Q: What is the target?

A: It is a MoaD/ThiS family protein from an unclassified Spirochaetota bacterium, possibly just one domain, and the binder is a nanobody. Every structure here is computed, and every gain, loss or neutral effect is an estimate, not a measurement.

Q: The target sequence is: MRREINITIKYYSGIARELGLEGYDSAKGVVLTVRAGTRLRTVLRRAGLRRLARYSYFRGGERISAWRVLKDRDEVSCLKPSGGG

The starting nanobody is: QVQLVESGGGVVQPGRSLRLSCAASGSISDLVIMGWYRQAPGKQRELVASIHIIYDLTNYADSVKGRFTISRDNSKNTMYLQMNSLKPEDTAVYYCYAVDADFPGPPTDIDYAYWGQGTQVTVSS

Predicted starting complex, target first:
């Protein structure tokens, strides 16, 4: 079993700015190394995101839950709901 | 609670360098952003530099880009600001700040940040 995995998070809808991520490029996202078995919500909360139910999360076009256990090379997109609010 | 203690301020001539330190202690495992603000007499506090703890992405005010460098030593829970090519307009009280994961707003909202006591930097002939 792998002890560490690499993942990418892509923030949209102005979320990167809210998190203080200057120089952020949404085409590249941010890359993290985490332990195998880590859930998406753990990463998001550690990055400073709050009220996780207010966002949508996608991997490979599939909507996923913040409770999803991450896998090596996962790329997850994080967006606010459409409609401005 | 988080305690932040700055050091390294002083009086220097233009063109010289200073290195500020900020030692963090207390409940520091949940910090999201650390950085430096400065406040000159009669002015509002302004962001100088910050670092996102998880992503290691840095941000600099335009006025200090290329001259100042923020860095961290995770083994010592200490953040540094290397200030090169200092100018009289850099004269200010410099404050270390930190935001943790538990406060009720986005981490860029400094109303809930922890602040150090400040260290004076004076650049004059």
């Amino acid at each position: 079993m792998r002890r560490e995995i690499n993942i990418t998070i892509k923030y949209y809808s102005g979320i990167a700015r809210e998190l203080g991520l200057e120089g952020y490029d949404s085409a590249k996202g941010v890359v993290l190394t985490v332990r195998a078995g880590t859930r998406l919500r753990t990463v998001l909360r550690r990055a400073g995101l709050r009220r996780l139910a207010r966002y949508s999360y996608f991997r490979g076009g599939e909507r996923i839950s913040a409770w999803r256990v991450l896998k090596d090379r996962d790329e997850v997109s994080c967006l606010k709901p459409s409609g401005g609010g | 609670q988080v305690q932040l203690v700055e050091s390294g301020g002083g009086v220097v001539q233009p063109g010289r360098s200073l290195r500020l330190s900020c030692a963090a202690s207390g409940s520091i495992s949940d910090l999201v952003i650390m950085g430096w603000y400065r406040q000159a007499p009669g002015k509002q506090r302004e962001l100088v530099a910050s670092i996102h703890i998880i992503y290691d992405l840095t941000n600099y005010a335009d006025s200090v880009k290329g001259r100042f460098t923020i860095s961290r030593d995770n083994s010592k829970n200490t953040m540094y600001l290397q200030m090169n090519s200092l100018k009289p307009e850099d004269t200010a009280v410099y404050y270390c700040y930190a935001v943790d994961a538990d406060f009720p707003g986005p981490p860029t909202d400094i109303d809930y940040a922890y602040w150090g006591q400040g260290t004076q930097v004076t650049v004059s002939s």

Where does it sit, numbering sequentially along each chain?

A: Its CDR loops meet a target surface that includes strand residues Y11, V30 and L32, the stretch from E18 to E22, and an arginine-rich helix leading to R50. Each mutation is compared with the reference, the best design so far.

Q: Round 1 is Y55V in CDR2. What does that tyrosine touch?

A: It hydrogen-bonds to target Y11 and rests against Y11, L21, V30, L32 and A47. Valine is predicted to impair binding severely. No reliable pose emerges, probably because a short side chain can neither span this hydrophobic patch nor supply the hydrogen bond.

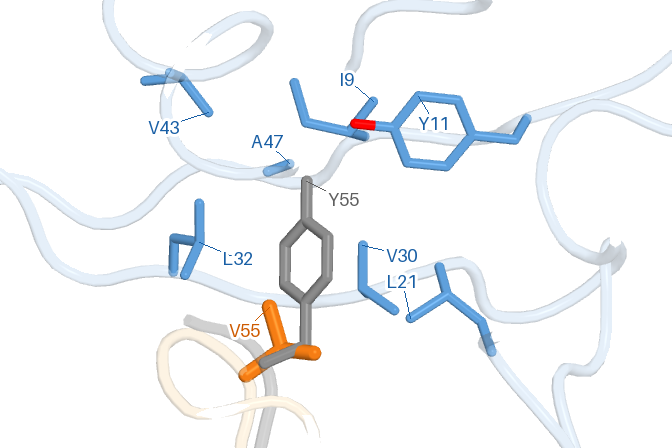
Y55V overlaid on the earlier pose near Y11, L21, V30, L32 and A47, with the old side chain gray, the new one orange and target residues blue. The close-ups each come from a single predicted structure, whose polar contacts are dashed; the discussion ignores those that don't recur across predictions.

Q: What about D100E, in CDR3?

A: D100 only grazes target R50. The variant is inferior by the score, and its placement is uncertain. The charge is unchanged, so the extra length may disturb the loop, but the contacts do not explain the result.

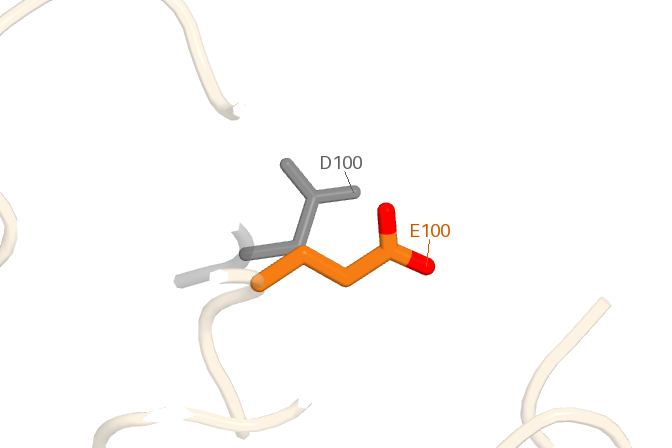
D100E, with no target residue near enough to be drawn.

Q: Round 3 brings V32H, in CDR1. What happens?

A: V32 lies against target A47 and G48. With histidine, the nanobody is predicted to bind far more weakly and has no dependable pose. A larger, polar ring probably fits poorly so close to the target's backbone.

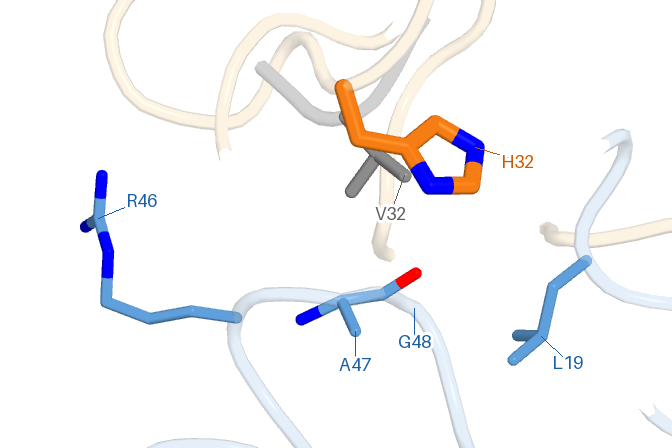
V32H beside target L19, R46, A47 and G48.

Q: And P107Y?

A: This CDR3 proline contacts target L19 and G48. Tyrosine is predicted to impair binding, leaving the pose in doubt. The compact proline may both fit the surface and hold the loop in shape.

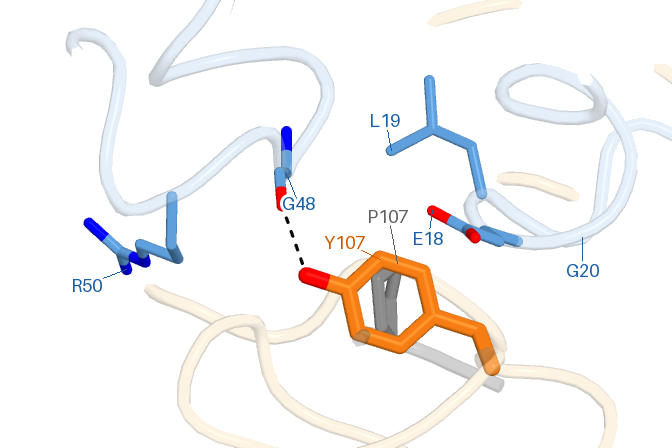
P107Y with target E18, L19, G20, G48 and R50.

Q: How does L57G fare?

A: L57, in CDR2, leans on target L21. The variant is far inferior by the score and cannot be placed with confidence. Glycine removes a hydrophobic contact and adds flexibility near Y55, and either could be costly.

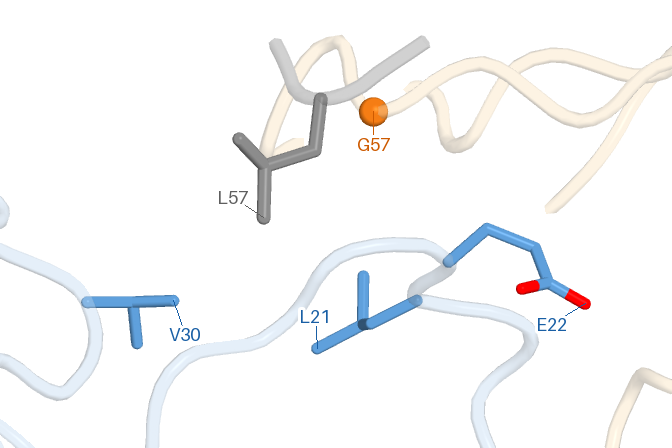
L57G near target L21, E22 and V30.

Q: Round 6 is F103S. What does the phenylalanine do?

A: It hydrogen-bonds to target R50 through its CDR3 backbone. Serine is predicted to improve binding, so this becomes the reference. The backbone bond stays, binder D100 adds another to R50, and binder D102 forms a salt bridge with target R45. A small, neutral residue may let the loop settle against these arginines.

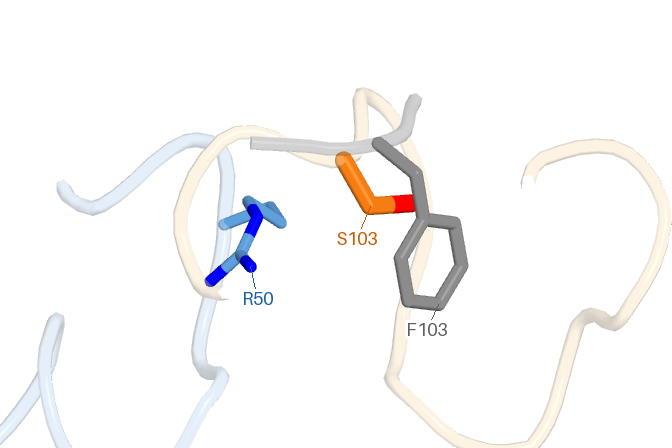
F103S beside target R50.

Q: With S103 in place, what does T108F do?

A: T108, in CDR3, touches target E18 and hydrogen-bonds to its backbone. Predicted binding becomes much weaker, with no trustworthy pose. Phenylalanine lacks the hydroxyl, and its bulk may be hard to accommodate.

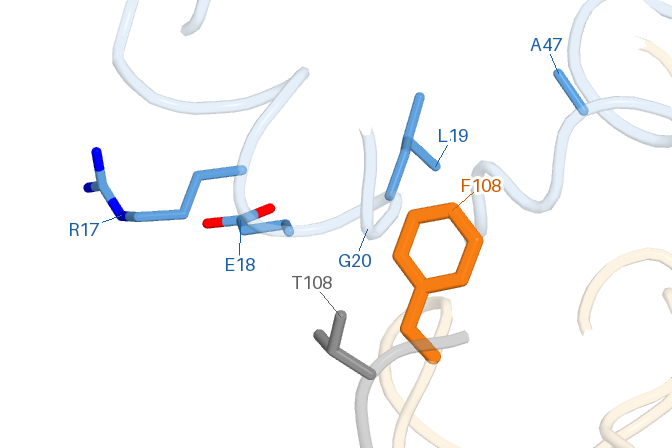
T108F overlaid on the earlier pose near target R17, E18, L19 and G20.

Q: What comes of N59D?

A: N59, in CDR2, sits against target E22. Predicted binding is essentially unchanged, and the reference stays. Aspartate keeps the contact but puts like charges together, and binder K65 loses a salt bridge to E22. That suggests this edge contributes little.

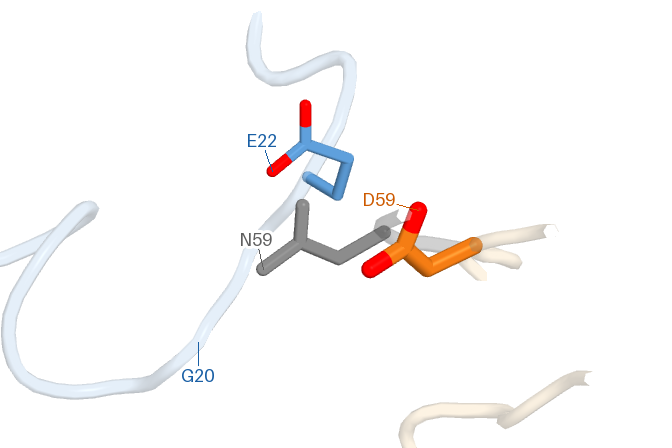
N59D with target G20 and E22.

Q: Round 9 tries Y55F. How does it compare?

A: Y55 still covers the hydrophobic patch and bonds to target Y11. Phenylalanine is predicted to impair binding greatly, and no convincing pose is found. Only the hydroxyl is missing, which suggests that the ring alone is insufficient and the hydrogen bond matters.

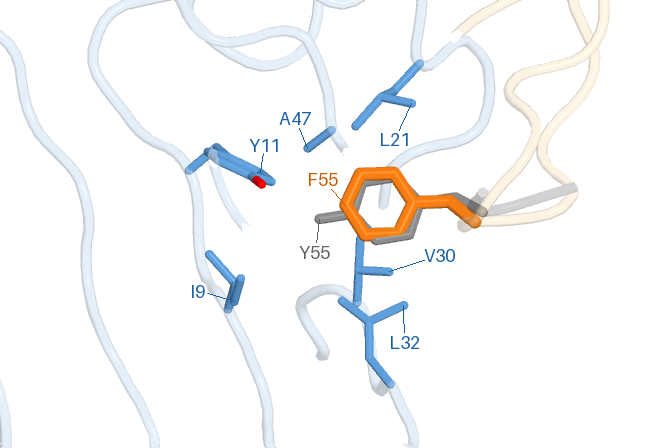
Y55F among target Y11, L21, V30, L32 and A47.

Q: What about S103D?

A: S103 makes a backbone hydrogen bond to target R50. The aspartate variant is predicted to bind much more weakly, and its pose is unreliable. A nearby arginine evidently does not guarantee a place for an acid; perhaps a third one beside the binder's D100 and D102 distorts the loop.

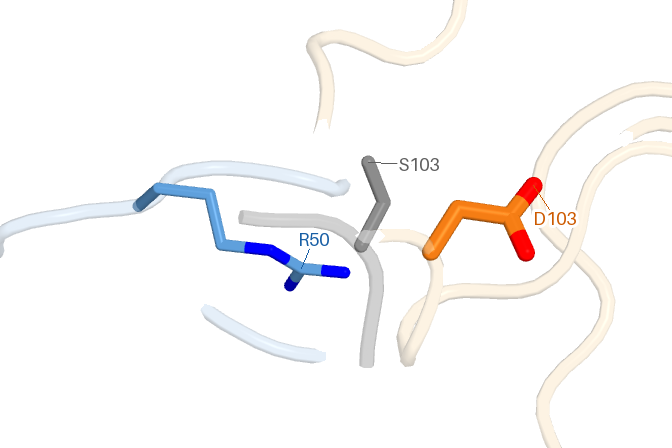
S103D beside target R50.

Q: And P106D, also in CDR3?

A: P106 touches target E18. The variant is about level by the score and is not kept. Aspartate maintains the contact despite their like charges. Binder D30 gains a salt bridge to target R45, while I54 meets target A47 and A101 meets R45. However, binder K65 and T108 lose their bonds to E22 and E18, so the changes may cancel.

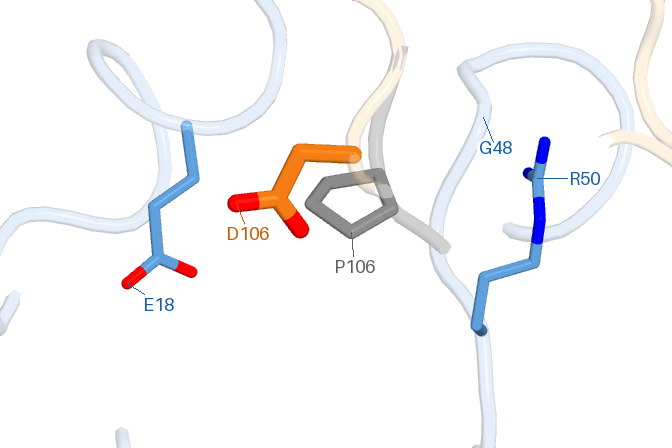
P106D with target E18, G48 and R50.

Q: Round 12 is A101P. What is the alanine doing?

A: Its CDR3 backbone hydrogen-bonds to target R45 and R50. The proline variant is predicted to bind more tightly and becomes the reference, keeping S103. Of those two bonds, only the one to R50 remains. Binder I54 gains contact with target A47, and K65 loses its salt bridge to E22. Proline may stiffen the loop in a suitable shape.

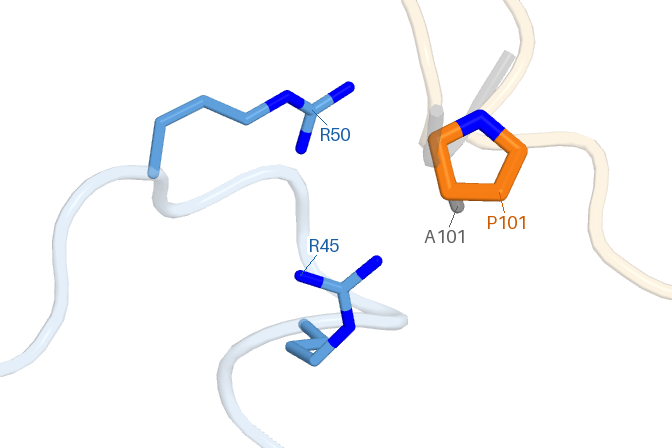
A101P with target R45 and R50.

Q: What does D102Q do next door?

A: D102 forms the salt bridge with target R45. Glutamine is far inferior by the score. It merely brushes target R50, and losing the charge pairing is the likely cause.

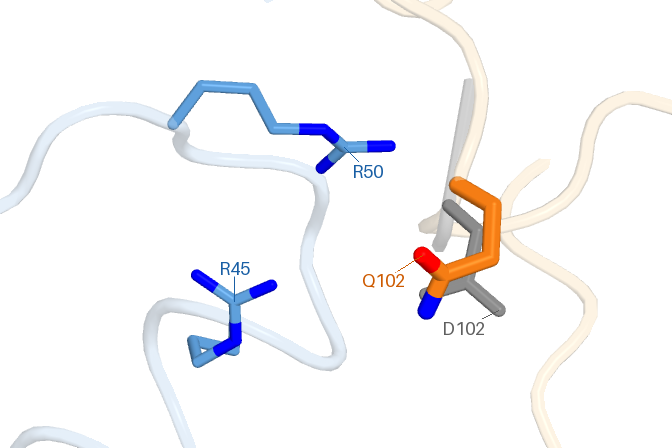
D102Q with target R45 and R50.

Q: How does Y55K turn out?

A: The tyrosine again has its bond to target Y11 and its hydrophobic neighbours. Lysine is predicted to impair binding sharply, with no credible pose. It has length, but probably cannot replace the ring and hydroxyl, and would bring charge into a nonpolar patch.

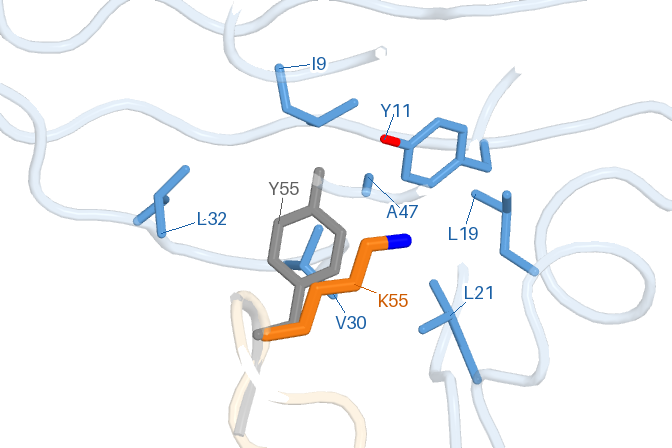
Y55K overlaid on the earlier pose near target Y11, L21, V30, L32 and A47.

Q: And Y55P?

A: It replaces the same tyrosine, with the same contacts. Much weaker binding is predicted, and the pose is unresolved. Proline also lacks the aromatic ring and hydroxyl, and may bend CDR2 unfavorably.

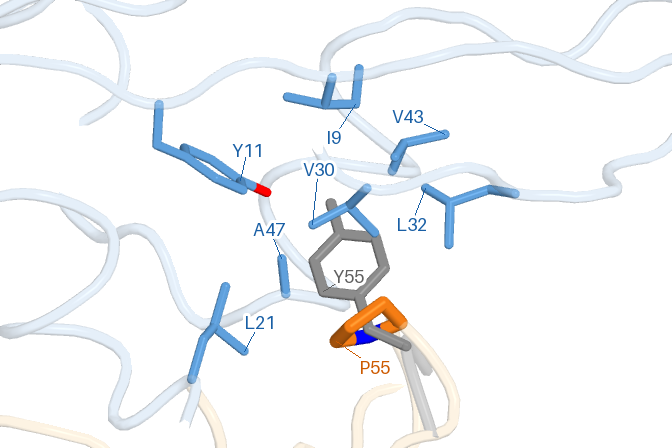
Y55P among target Y11, L21, V30, L32 and A47.

Q: Round 16 is H52K. What does the histidine touch?

A: From CDR2, it contacts target L21 and A47 and hydrogen-bonds to the backbone of A47. Lysine is predicted to improve binding greatly and joins P101 and S103 in the reference.

K52 lies against target G20 instead, and binder Y55 takes over the bond to A47. Binder G105 gains a backbone hydrogen bond to target R50, and V32 shifts from target G48 to R46. Binder N59 and P107 lose contact with E22 and L19, respectively. Lysine forms no salt bridge, so the gain may come from a flexible side chain letting the interface reseat.

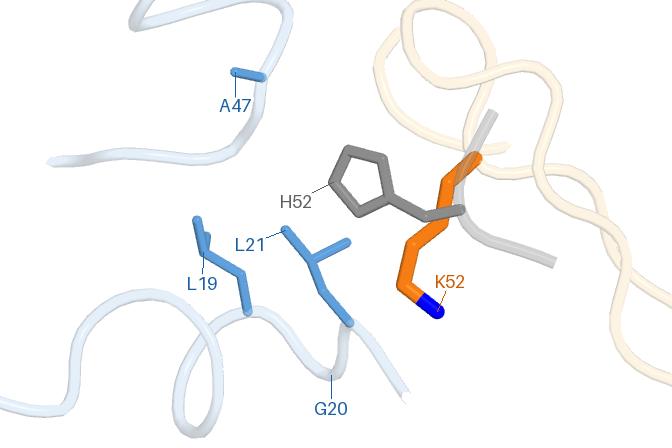
H52K with target L19, G20, L21 and A47.

Q: What happens with P101I?

A: In the current reference, P101 rests on target R45 and R46. Isoleucine is inferior by the score. It keeps both contacts and adds a backbone hydrogen bond to R45, but binder D102 loses its salt bridge there. Proline may help position that aspartate, although alanine also allowed the bridge.

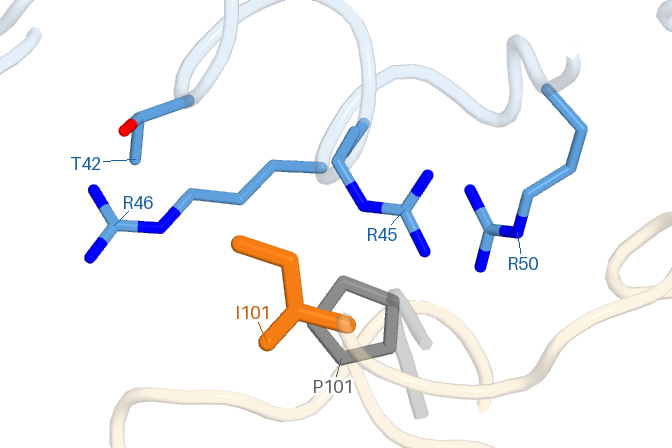
P101I with target T42, R45, R46 and R50.

Q: Which design is best overall?

A: The one from round 16, carrying H52K, A101P and F103S. It is predicted to bind far more tightly than the starting nanobody, with a confidently modelled interface.

Its sequence is: QVQLVESGGGVVQPGRSLRLSCAASGSISDLVIMGWYRQAPGKQRELVASIKIIYDLTNYADSVKGRFTISRDNSKNTMYLQMNSLKPEDTAVYYCYAVDPDSPGPPTDIDYAYWGQGTQVTVSS

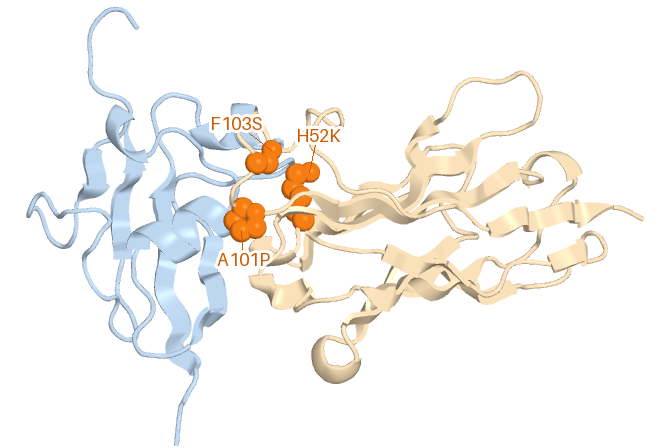
The final complex, with the target pale blue, the binder pale orange and the side chains that differ from the start as orange spheres.

Q: What does this target want from a binder?

A: The predictions favor tyrosine at binder position 55, covering the hydrophobic patch and hydrogen-bonding to target Y11 and the backbone of A47. Nonpolar I54 and L57 flank it, compact V32 sits against the helix, and flexible lysine is preferred to histidine at 52.

In CDR3, they favor aspartate at 102 to pair with target R45, proline at 101 and small, neutral serine at 103. The backbone of binder residues 100, 103 and 105 hydrogen-bonds to target R50.

They argue against replacing Y55, even with phenylalanine, removing the side chain at 57, neutralizing D102, lengthening D100 or putting an acid at 103. Bulky rings at 32, 107 and 108 are also disfavored, while aspartate at 59 or 106 is tolerated without predicted benefit.